The starting design is a 73-residue helical minibinder that sits against a TY-Chap central domain-containing protein from Symbiobacterium, mainly through its second and fourth helices.

Target sequence: MNKAEMYYEYLKEEGYVPRYDSDGDIVFKVEGLTYLLFASEDDEPFFRLCLPNIWKVESAAERERALAAACRVNAEIKVVKLHLVEDNVWASVEMLIDPPEGFKPVFDRALKIVRLGAERFVSYMNTPVQ

Starting binder: SFDSLSESQKSLIVGSPAEKEKIKSKSRRLDNILEQAIKKAGGGLSPEERKSSFALRFLYSDEFDELLDEEQQ

Structure prediction before any mutation:
Amino acid sequence: MNKAEMYYEYLKEEGYVPRYDSDGDIVFKVEGLTYLLFASEDDEPFFRLCLPNIWKVESAAERERALAAACRVNAEIKVVKLHLVEDNVWASVEMLIDPPEGFKPVFDRALKIVRLGAERFVSYMNTPVQ
Amino acid sequence: SFDSLSESQKSLIVGSPAEKEKIKSKSRRLDNILEQAIKKAGGGLSPEERKSSFALRFLYSDEFDELLDEEQQ
């Protein structure tokens, strides 16, 4: 059973409804949000769980605000990275897990962490000036 | 140093060019899917609501998921 199949079967066992995207990575929905779980076979210990495209920046000024908010969240919350992919912000939990089955006992925490990172980022972006 | 590492070792640290391009491609596809979902549902969000992709995906999640499923078929 490869890493993609292991992730997919675990998500099914836990009551999620996983699907493969066109790249063979896994997508699933929790409370109205779609998560992306990368299933790279080339780097077996690498676990990456994301909320993609949580904010689209549309100007240089907005990009500066987003970078500041991302840096703040990254300092406040363990494990999560708020980062840009072109003009979109992503929230990503990235871990080295060996053997790869070790993701199971930390998955629920990783899910909470990536969501909190995304939510806090959005909160900071919506904060009034001052 | 990093430059003395093999290409296999380097990709374990910075990711391969193919992996980086895949991430960008996913982001672009999700943008297109969200725009299509908003059009399909008729739109109608305030300017502030339209700024947060979080709110838009939640509001149009059925349309978004349907279009995402179609792309993966």

Helix 2 lays Ile23 and Ser27 against the target's Val85 and Trp90, while its Lys26 reaches into an acidic cluster of target Asp21, Asp23 and Asp25. Helix 4 runs from the target's hydrophobic Leu33 and Ile54 toward its basic Lys29 and Arg19. The structures and all effects on binding come from a prediction model, so treat them as plausible estimates rather than measurements. Changes are always in the binder, and their contact partners are on the target. Each variant is compared with the parent sequence, meaning the best design so far.

The first variant is L30Y/D31S. Leu30 rests on target Pro52, and Asp31 hydrogen bonds to Asn53 and Asn88 while pairing with Lys56. The combination is predicted to be advantageous and becomes the parent sequence. Tyr30 stays on Pro52, Ser31 keeps both hydrogen bonds without the salt bridge, and binder Arg29 and Asp62 gain salt bridges. A small neutral hydroxyl apparently suffices for the two asparagines, though either change could supply the gain.

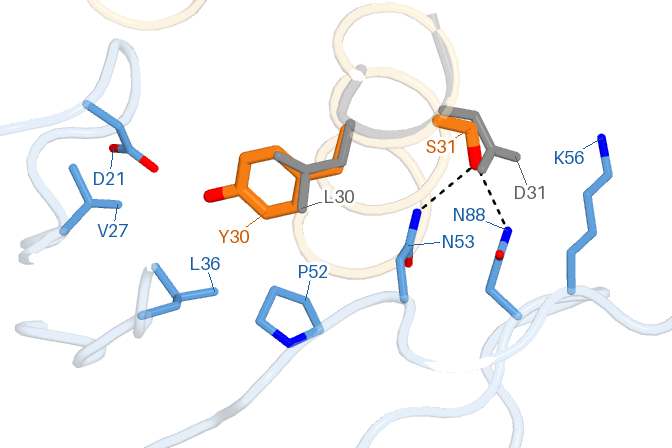
L30Y/D31S, with old side chains gray, new ones orange, and target residues including Pro52, Asn53, Lys56 and Asn88 blue. Only one of the repeated predictions is pictured each time, with dashes for its possible hydrogen bonds; the text goes by what most predictions agree on, which may be fewer bonds.

R28K/R57H replaces two arginines: Arg28 pairs with target Glu86, and Arg57 hydrogen bonds to the backbone of Thr34 and Pro52. This is predicted to be damaging. Lys28 hardly reaches Glu86, and His57 bonds to the Asn53 backbone instead. Either the lost salt bridge or the rearranged backbone bonding could be responsible.

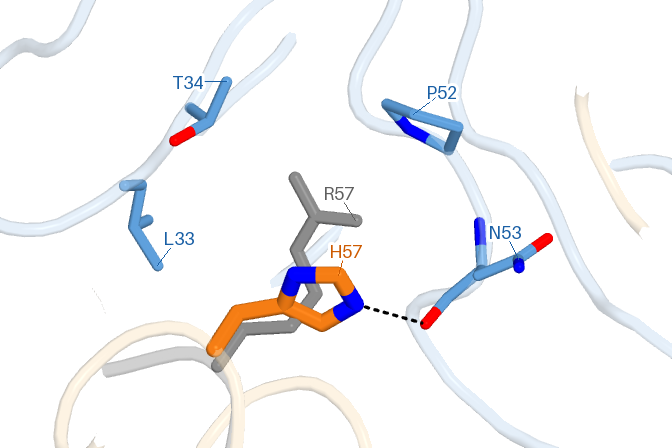
R57H beside target Thr34, Pro52 and Asn53.

In S27Q/L68Y, the outgoing serine hydrogen bonds to target Asn53 and Trp90, and the leucine touches Val27. The predicted effect is damaging. Tyr68 still touches Val27, while Gln27 bonds to Glu86 and Asn88, but binder Ser31 loses both its hydrogen bonds. The longer glutamine may be competing with its neighbour for the same polar patch.

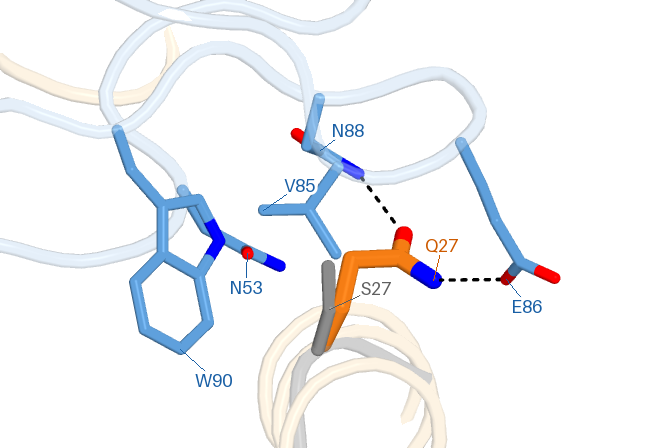
S27Q among target Asn53, Glu86, Asn88 and Trp90.

S52N/S53G/F58K/D69E changes helix 4 and the loop before it. Ser52 lies on target Trp55, Ser53 on Ile54 and Phe58 on Gly32 and Leu33, while Asp69 pairs with Arg19. The set is predicted to be advantageous, and all four changes carry forward. Asn52, Lys58 and Glu69 retain Trp55, Leu33 and Arg19, respectively. New backbone-to-backbone hydrogen bonds join binder Gly53 to target Ile54 and binder Lys51 to target Lys56. Glycine plausibly lets the main chains approach, outweighing Lys58's proximity to the target's like-charged Arg115, but its contribution is not isolated.

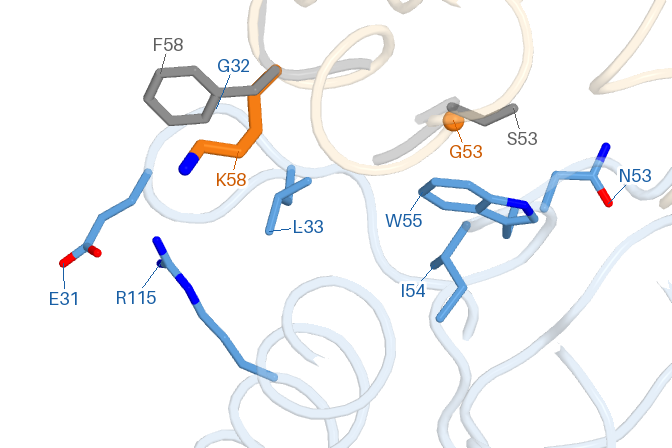
S53G and F58K with target Leu33, Ile54, Trp55 and Arg115.

I23E/K24R alters an isoleucine nestled against target Phe38, Val85 and Trp90, plus a lysine touching Glu86. The pair is predicted to be tolerated, with no real gain, so the parent sequence stays. Glu23 gives up Phe38 but forms a salt bridge with Arg48, perhaps an even trade. Arg24 keeps the Glu86 contact.

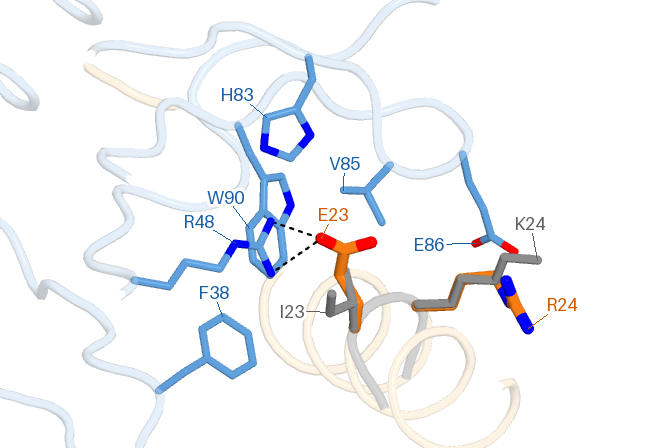
I23E/K24R near target Phe38, Arg48, Glu86 and Trp90.

R28K/S31Q involves Arg28's salt bridge to target Glu86 and Ser31's bonds to Asn53 and Asn88. Predicted binding is essentially unchanged, and neither change is kept. Lys28 again only grazes Glu86, while Gln31 holds Asn88 and touches Lys56. The Glu86 bridge looks dispensable, which casts suspicion on His57 in the earlier pairing.

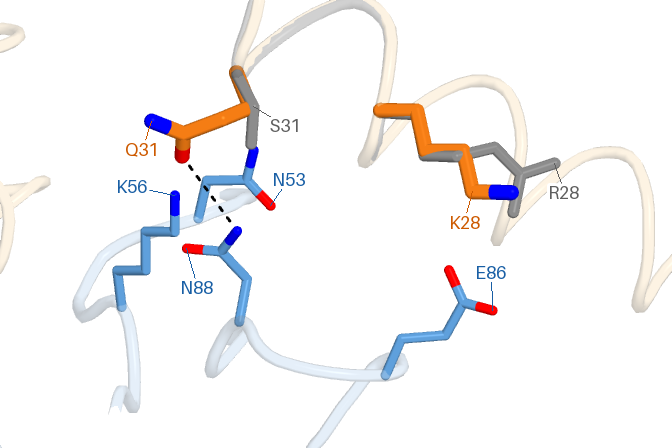
R28K/S31Q with target Asn53, Lys56, Glu86 and Asn88.

With N52H/K58R, the residues being replaced lean on target Trp55 and Leu33, respectively. The variant is predicted to be damaging. Both contacts survive, and Arg58 even adds a salt bridge to Glu119, so the contacts do not explain the result.

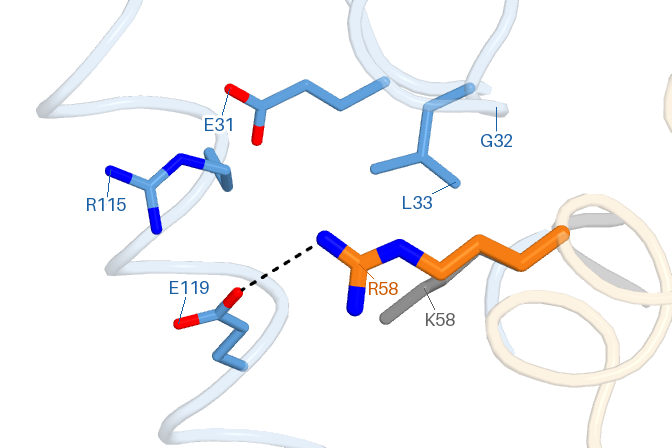
K58R near target Leu33, Arg115 and Glu119.

L12K/K22F swaps out Leu12, which touches target Asp43, and Lys22, which lies along Asp23 and Phe38 and pairs with Asp25. The changes are predicted to be tolerated but are not adopted. Both new residues keep the packing, although the salt bridge goes and binder Lys26 packs less extensively. New hydrogen bonds elsewhere, including binder Tyr30 to target Asp21, may compensate.

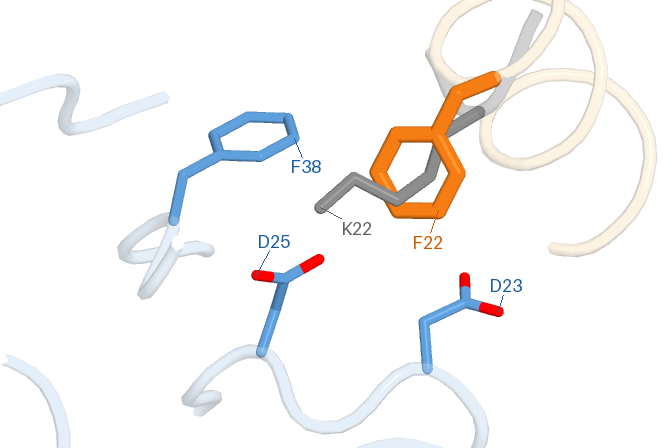
K22F beside target Asp23, Asp25 and Phe38.

K26T/K51R replaces the lysine that bridges the target's aspartate cluster, along with one that lies on Trp55 and pairs with Glu62. The prediction is neutral, leaving the parent sequence in place. Thr26 retains only Trp90, whereas Arg51 pairs with both Glu58 and Glu62. Either one site offsets the other, or Lys26 matters less than its many contacts suggest, as can happen when salt bridges compete with water.

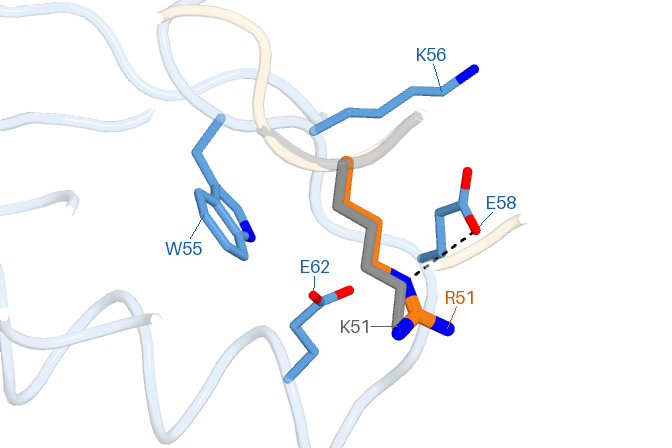
K51R with target Trp55, Lys56, Glu58 and Glu62.

N52S/E69D restores two starting residues, where Asn52 contacts target Trp55 and Glu69 pairs with Arg19. Going back is predicted to be damaging. Ser52 and Asp69 keep those partners, but binder Lys26 leaves Trp90 and binder Ser61 loses its bond to the Gly32 backbone. At least one of the replaced residues seems to help, possibly by subtly positioning the binder.

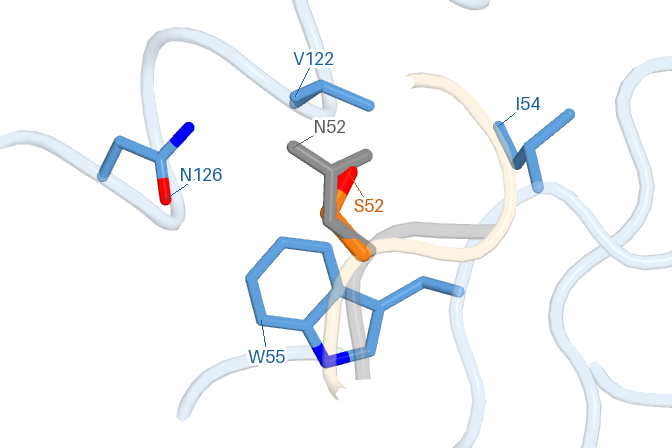
N52S near target Ile54, Trp55, Val122 and Asn126.

Next comes E19Q/N52Y/S61E/D65Q. Glu19 has no stable partner, Asn52 sits on target Trp55, Ser61 bonds to Lys29 and the Gly32 backbone, and Asp65 engages Lys29 and Thr34. Together the changes are predicted to be severely damaging. Tyr52 and Glu61 find hydrogen bonds to Asn126 and Thr34, but both glutamines merely brush the target. The salt bridge from position 65 disappears, and binder Lys51 loses Trp55 and its backbone bond to Lys56. Bulkier residues at 52 and 61 may unseat this stretch.

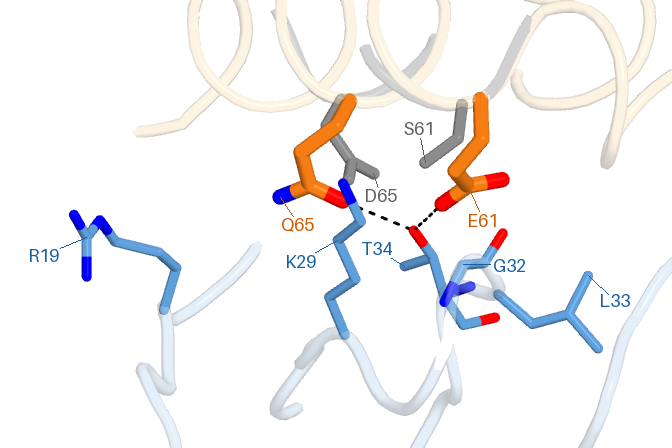
S61E and D65Q facing target Lys29, Gly32 and Thr34.

In K22Y/K24R/R29P/F54L, Lys22 and Arg29 start out paired with target Asp25 and Asp23, Lys24 touches Glu86, and Phe54 lies among Leu33, Ile54, Ala118, Glu119 and Val122. The predicted damage is large. Tyr22 hydrogen bonds to Asp25, Arg24 and Leu54 keep their partners, and Pro29 makes no lasting contact. Proline is the natural suspect, since it removes a salt bridge and lacks the amide hydrogen a helix needs, though leucine may also fill its site less well.

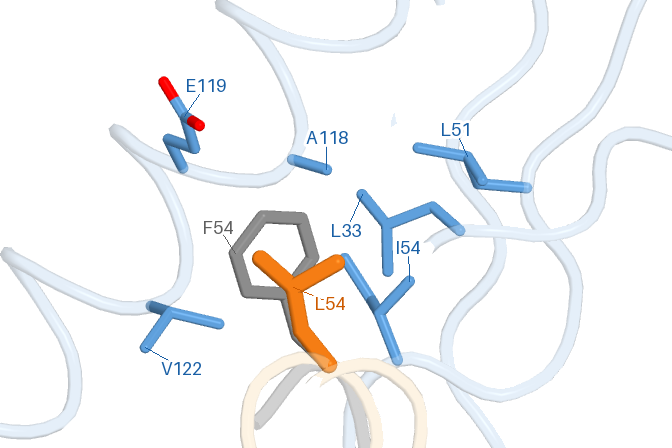
F54L among target Leu33, Ile54, Ala118 and Val122.

R57Q/Q72D changes two residues that bond to target backbone: Arg57 at Thr34 and Pro52, and Gln72 at Tyr20. This variant is predicted to be advantageous and takes over as the parent sequence. Gln57 bonds to the backbone of Pro52 and Asn53, and Asp72 replaces binder Glu69 as the salt-bridge partner of target Arg19. An amide that both donates and accepts hydrogen bonds may suit this backbone, or position 72 may present an acid more comfortably.

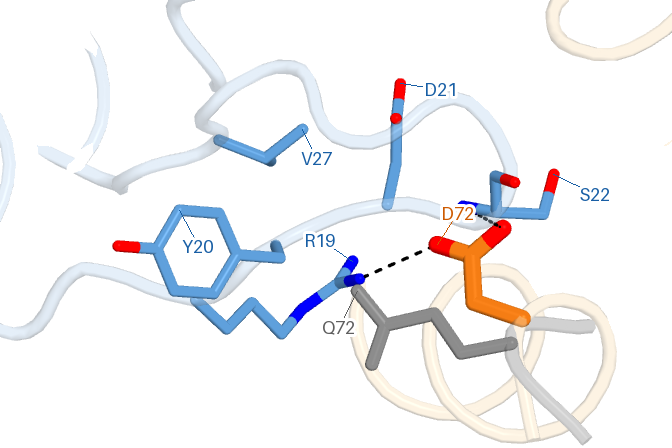
Q72D beside target Arg19, Tyr20 and Asp21.

F54Y/S61A adds a hydroxyl to the ring lying against target Leu33 and Ile54, and removes the one bonded to Lys29 and Gly32. The exchange is predicted to be tolerated and is not carried forward. Tyr54 preserves the packing and bonds to Glu119, while Ala61 simply touches Gly32. The effects may cancel, or both may be small.

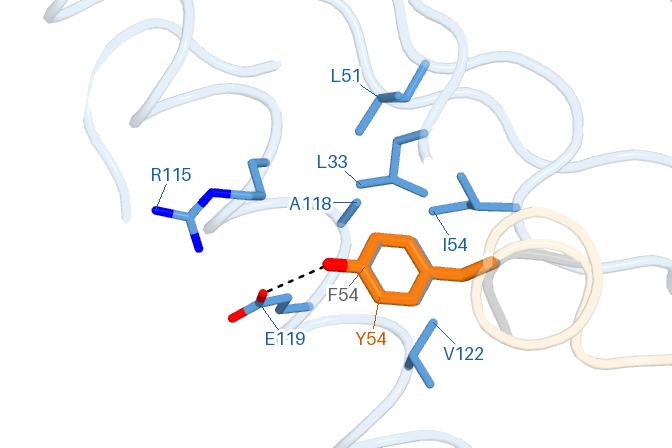
F54Y with target Leu33, Ile54 and Glu119.

S27A/F54Y combines the same ring change with removal of the Ser27 hydroxyl, which bonds to target Asn53. Predicted binding hardly moves, so the parent sequence stands. Ala27 retains the backbone bond to Asn53 and the contacts with Val85 and Trp90, and Tyr54 again reaches Glu119. Given the glutamine result, small size may matter more at 27 than the hydroxyl.

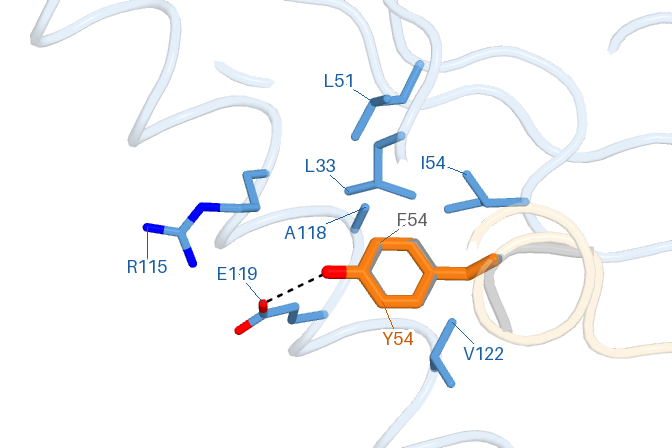
F54Y near target Ala118, Glu119 and Val122.

Q36L/F54Y joins the change at Phe54, in its hydrophobic patch, to one at binder Gln36, which has no consistent target contact. It is predicted to be tolerated, without earning a place in the parent sequence. The new leucine also finds no partner, making this the cleanest look at Tyr54, whose bond to target Glu119 seems to add little.

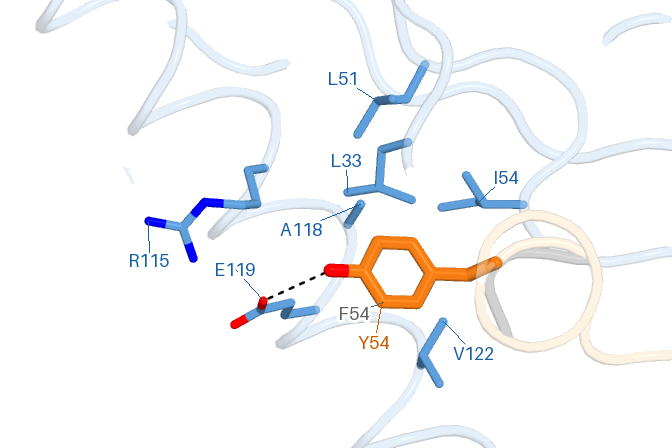
F54Y alongside target Leu33, Ile54, Ala118 and Glu119.

N52S/D72S puts serines where Asn52 meets target Trp55 and Asp72 pairs with Arg19. The result is predicted to be strongly damaging. Ser52 stays on Trp55 and Ser72 touches Asp21, but the salt bridge is gone. Binder Ser61 also loses its Gly32 bond, as in the earlier N52S variant. That one kept an acid paired with Arg19, which may explain why the drop is larger here.

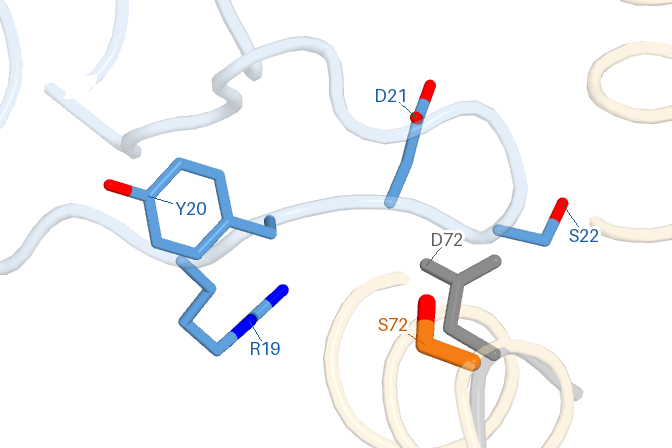
D72S beside target Arg19, Tyr20 and Asp21.

K58W/L68D replaces Lys58, resting on target Leu33, and Leu68, which only skims Arg19, Val27 and Thr34. The pair is predicted to be damaging. Trp58 contacts Gly32 and the Glu31 backbone instead of Leu33, Asp68 pairs with Arg19, and binder Phe64 leaves Thr34. Another acid for an already paired arginine probably cannot repay the lost packing.

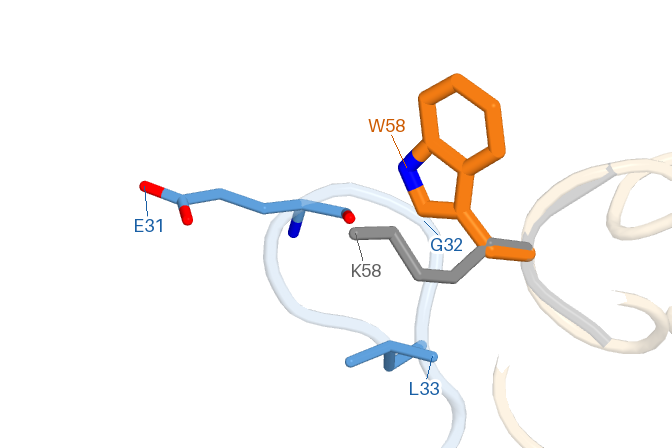
K58W with target Glu31, Gly32 and Leu33.

The best design overall is the one reached with R57Q/Q72D. It carries L30Y/D31S/S52N/S53G/R57Q/F58K/D69E/Q72D, has a confidently modelled interface, and is predicted to bind far better than the start.

Final binder: SFDSLSESQKSLIVGSPAEKEKIKSKSRRYSNILEQAIKKAGGGLSPEERKNGFALQKLYSDEFDELLEEEDQ

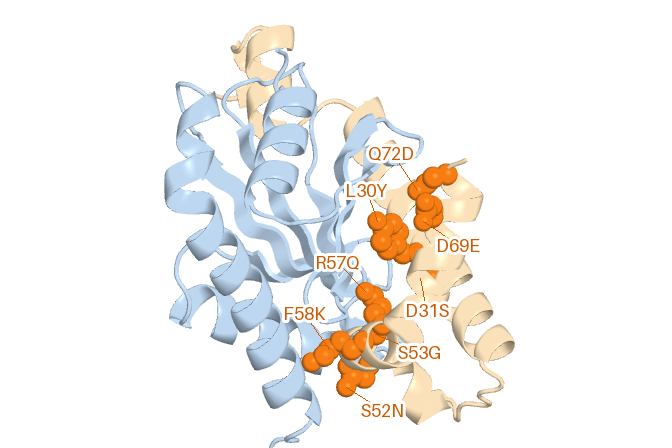
The final complex, with the target pale blue, the binder pale orange, and side chains that differ from the start as orange spheres.

For this target, the predictions favor two packing sites surrounded by close polar contacts. On helix 2, binder positions 23 and 27 cover target Val85 and Trp90. Isoleucine suits 23, although a glutamate reaching target Arg48 is tolerated, and 27 appears best kept as serine or alanine. Tyr30 with a neutral polar residue at 31 suits target Pro52, Asn53 and Asn88. Basic residues at 22, 26 and 29 complement the target's aspartates, though either lysine can go in certain combinations.

Around helix 4, the predictions favor a basic residue at 51, then Asn52 and Gly53, with backbone bonds to target Ile54 and Lys56. They also favor phenylalanine or tyrosine at 54, glutamine at 57, a small residue at 61, and acids facing target Lys29 and Arg19, notably Asp72. The things to avoid are proline within helix 2, a long side chain at 27, histidine at 57, replacing Asn52, and leaving target Arg19 unpaired. These preferences are inferred from grouped changes, and an added hydrogen bond or salt bridge often brings no predicted gain, especially when existing packing or backbone bonds are lost.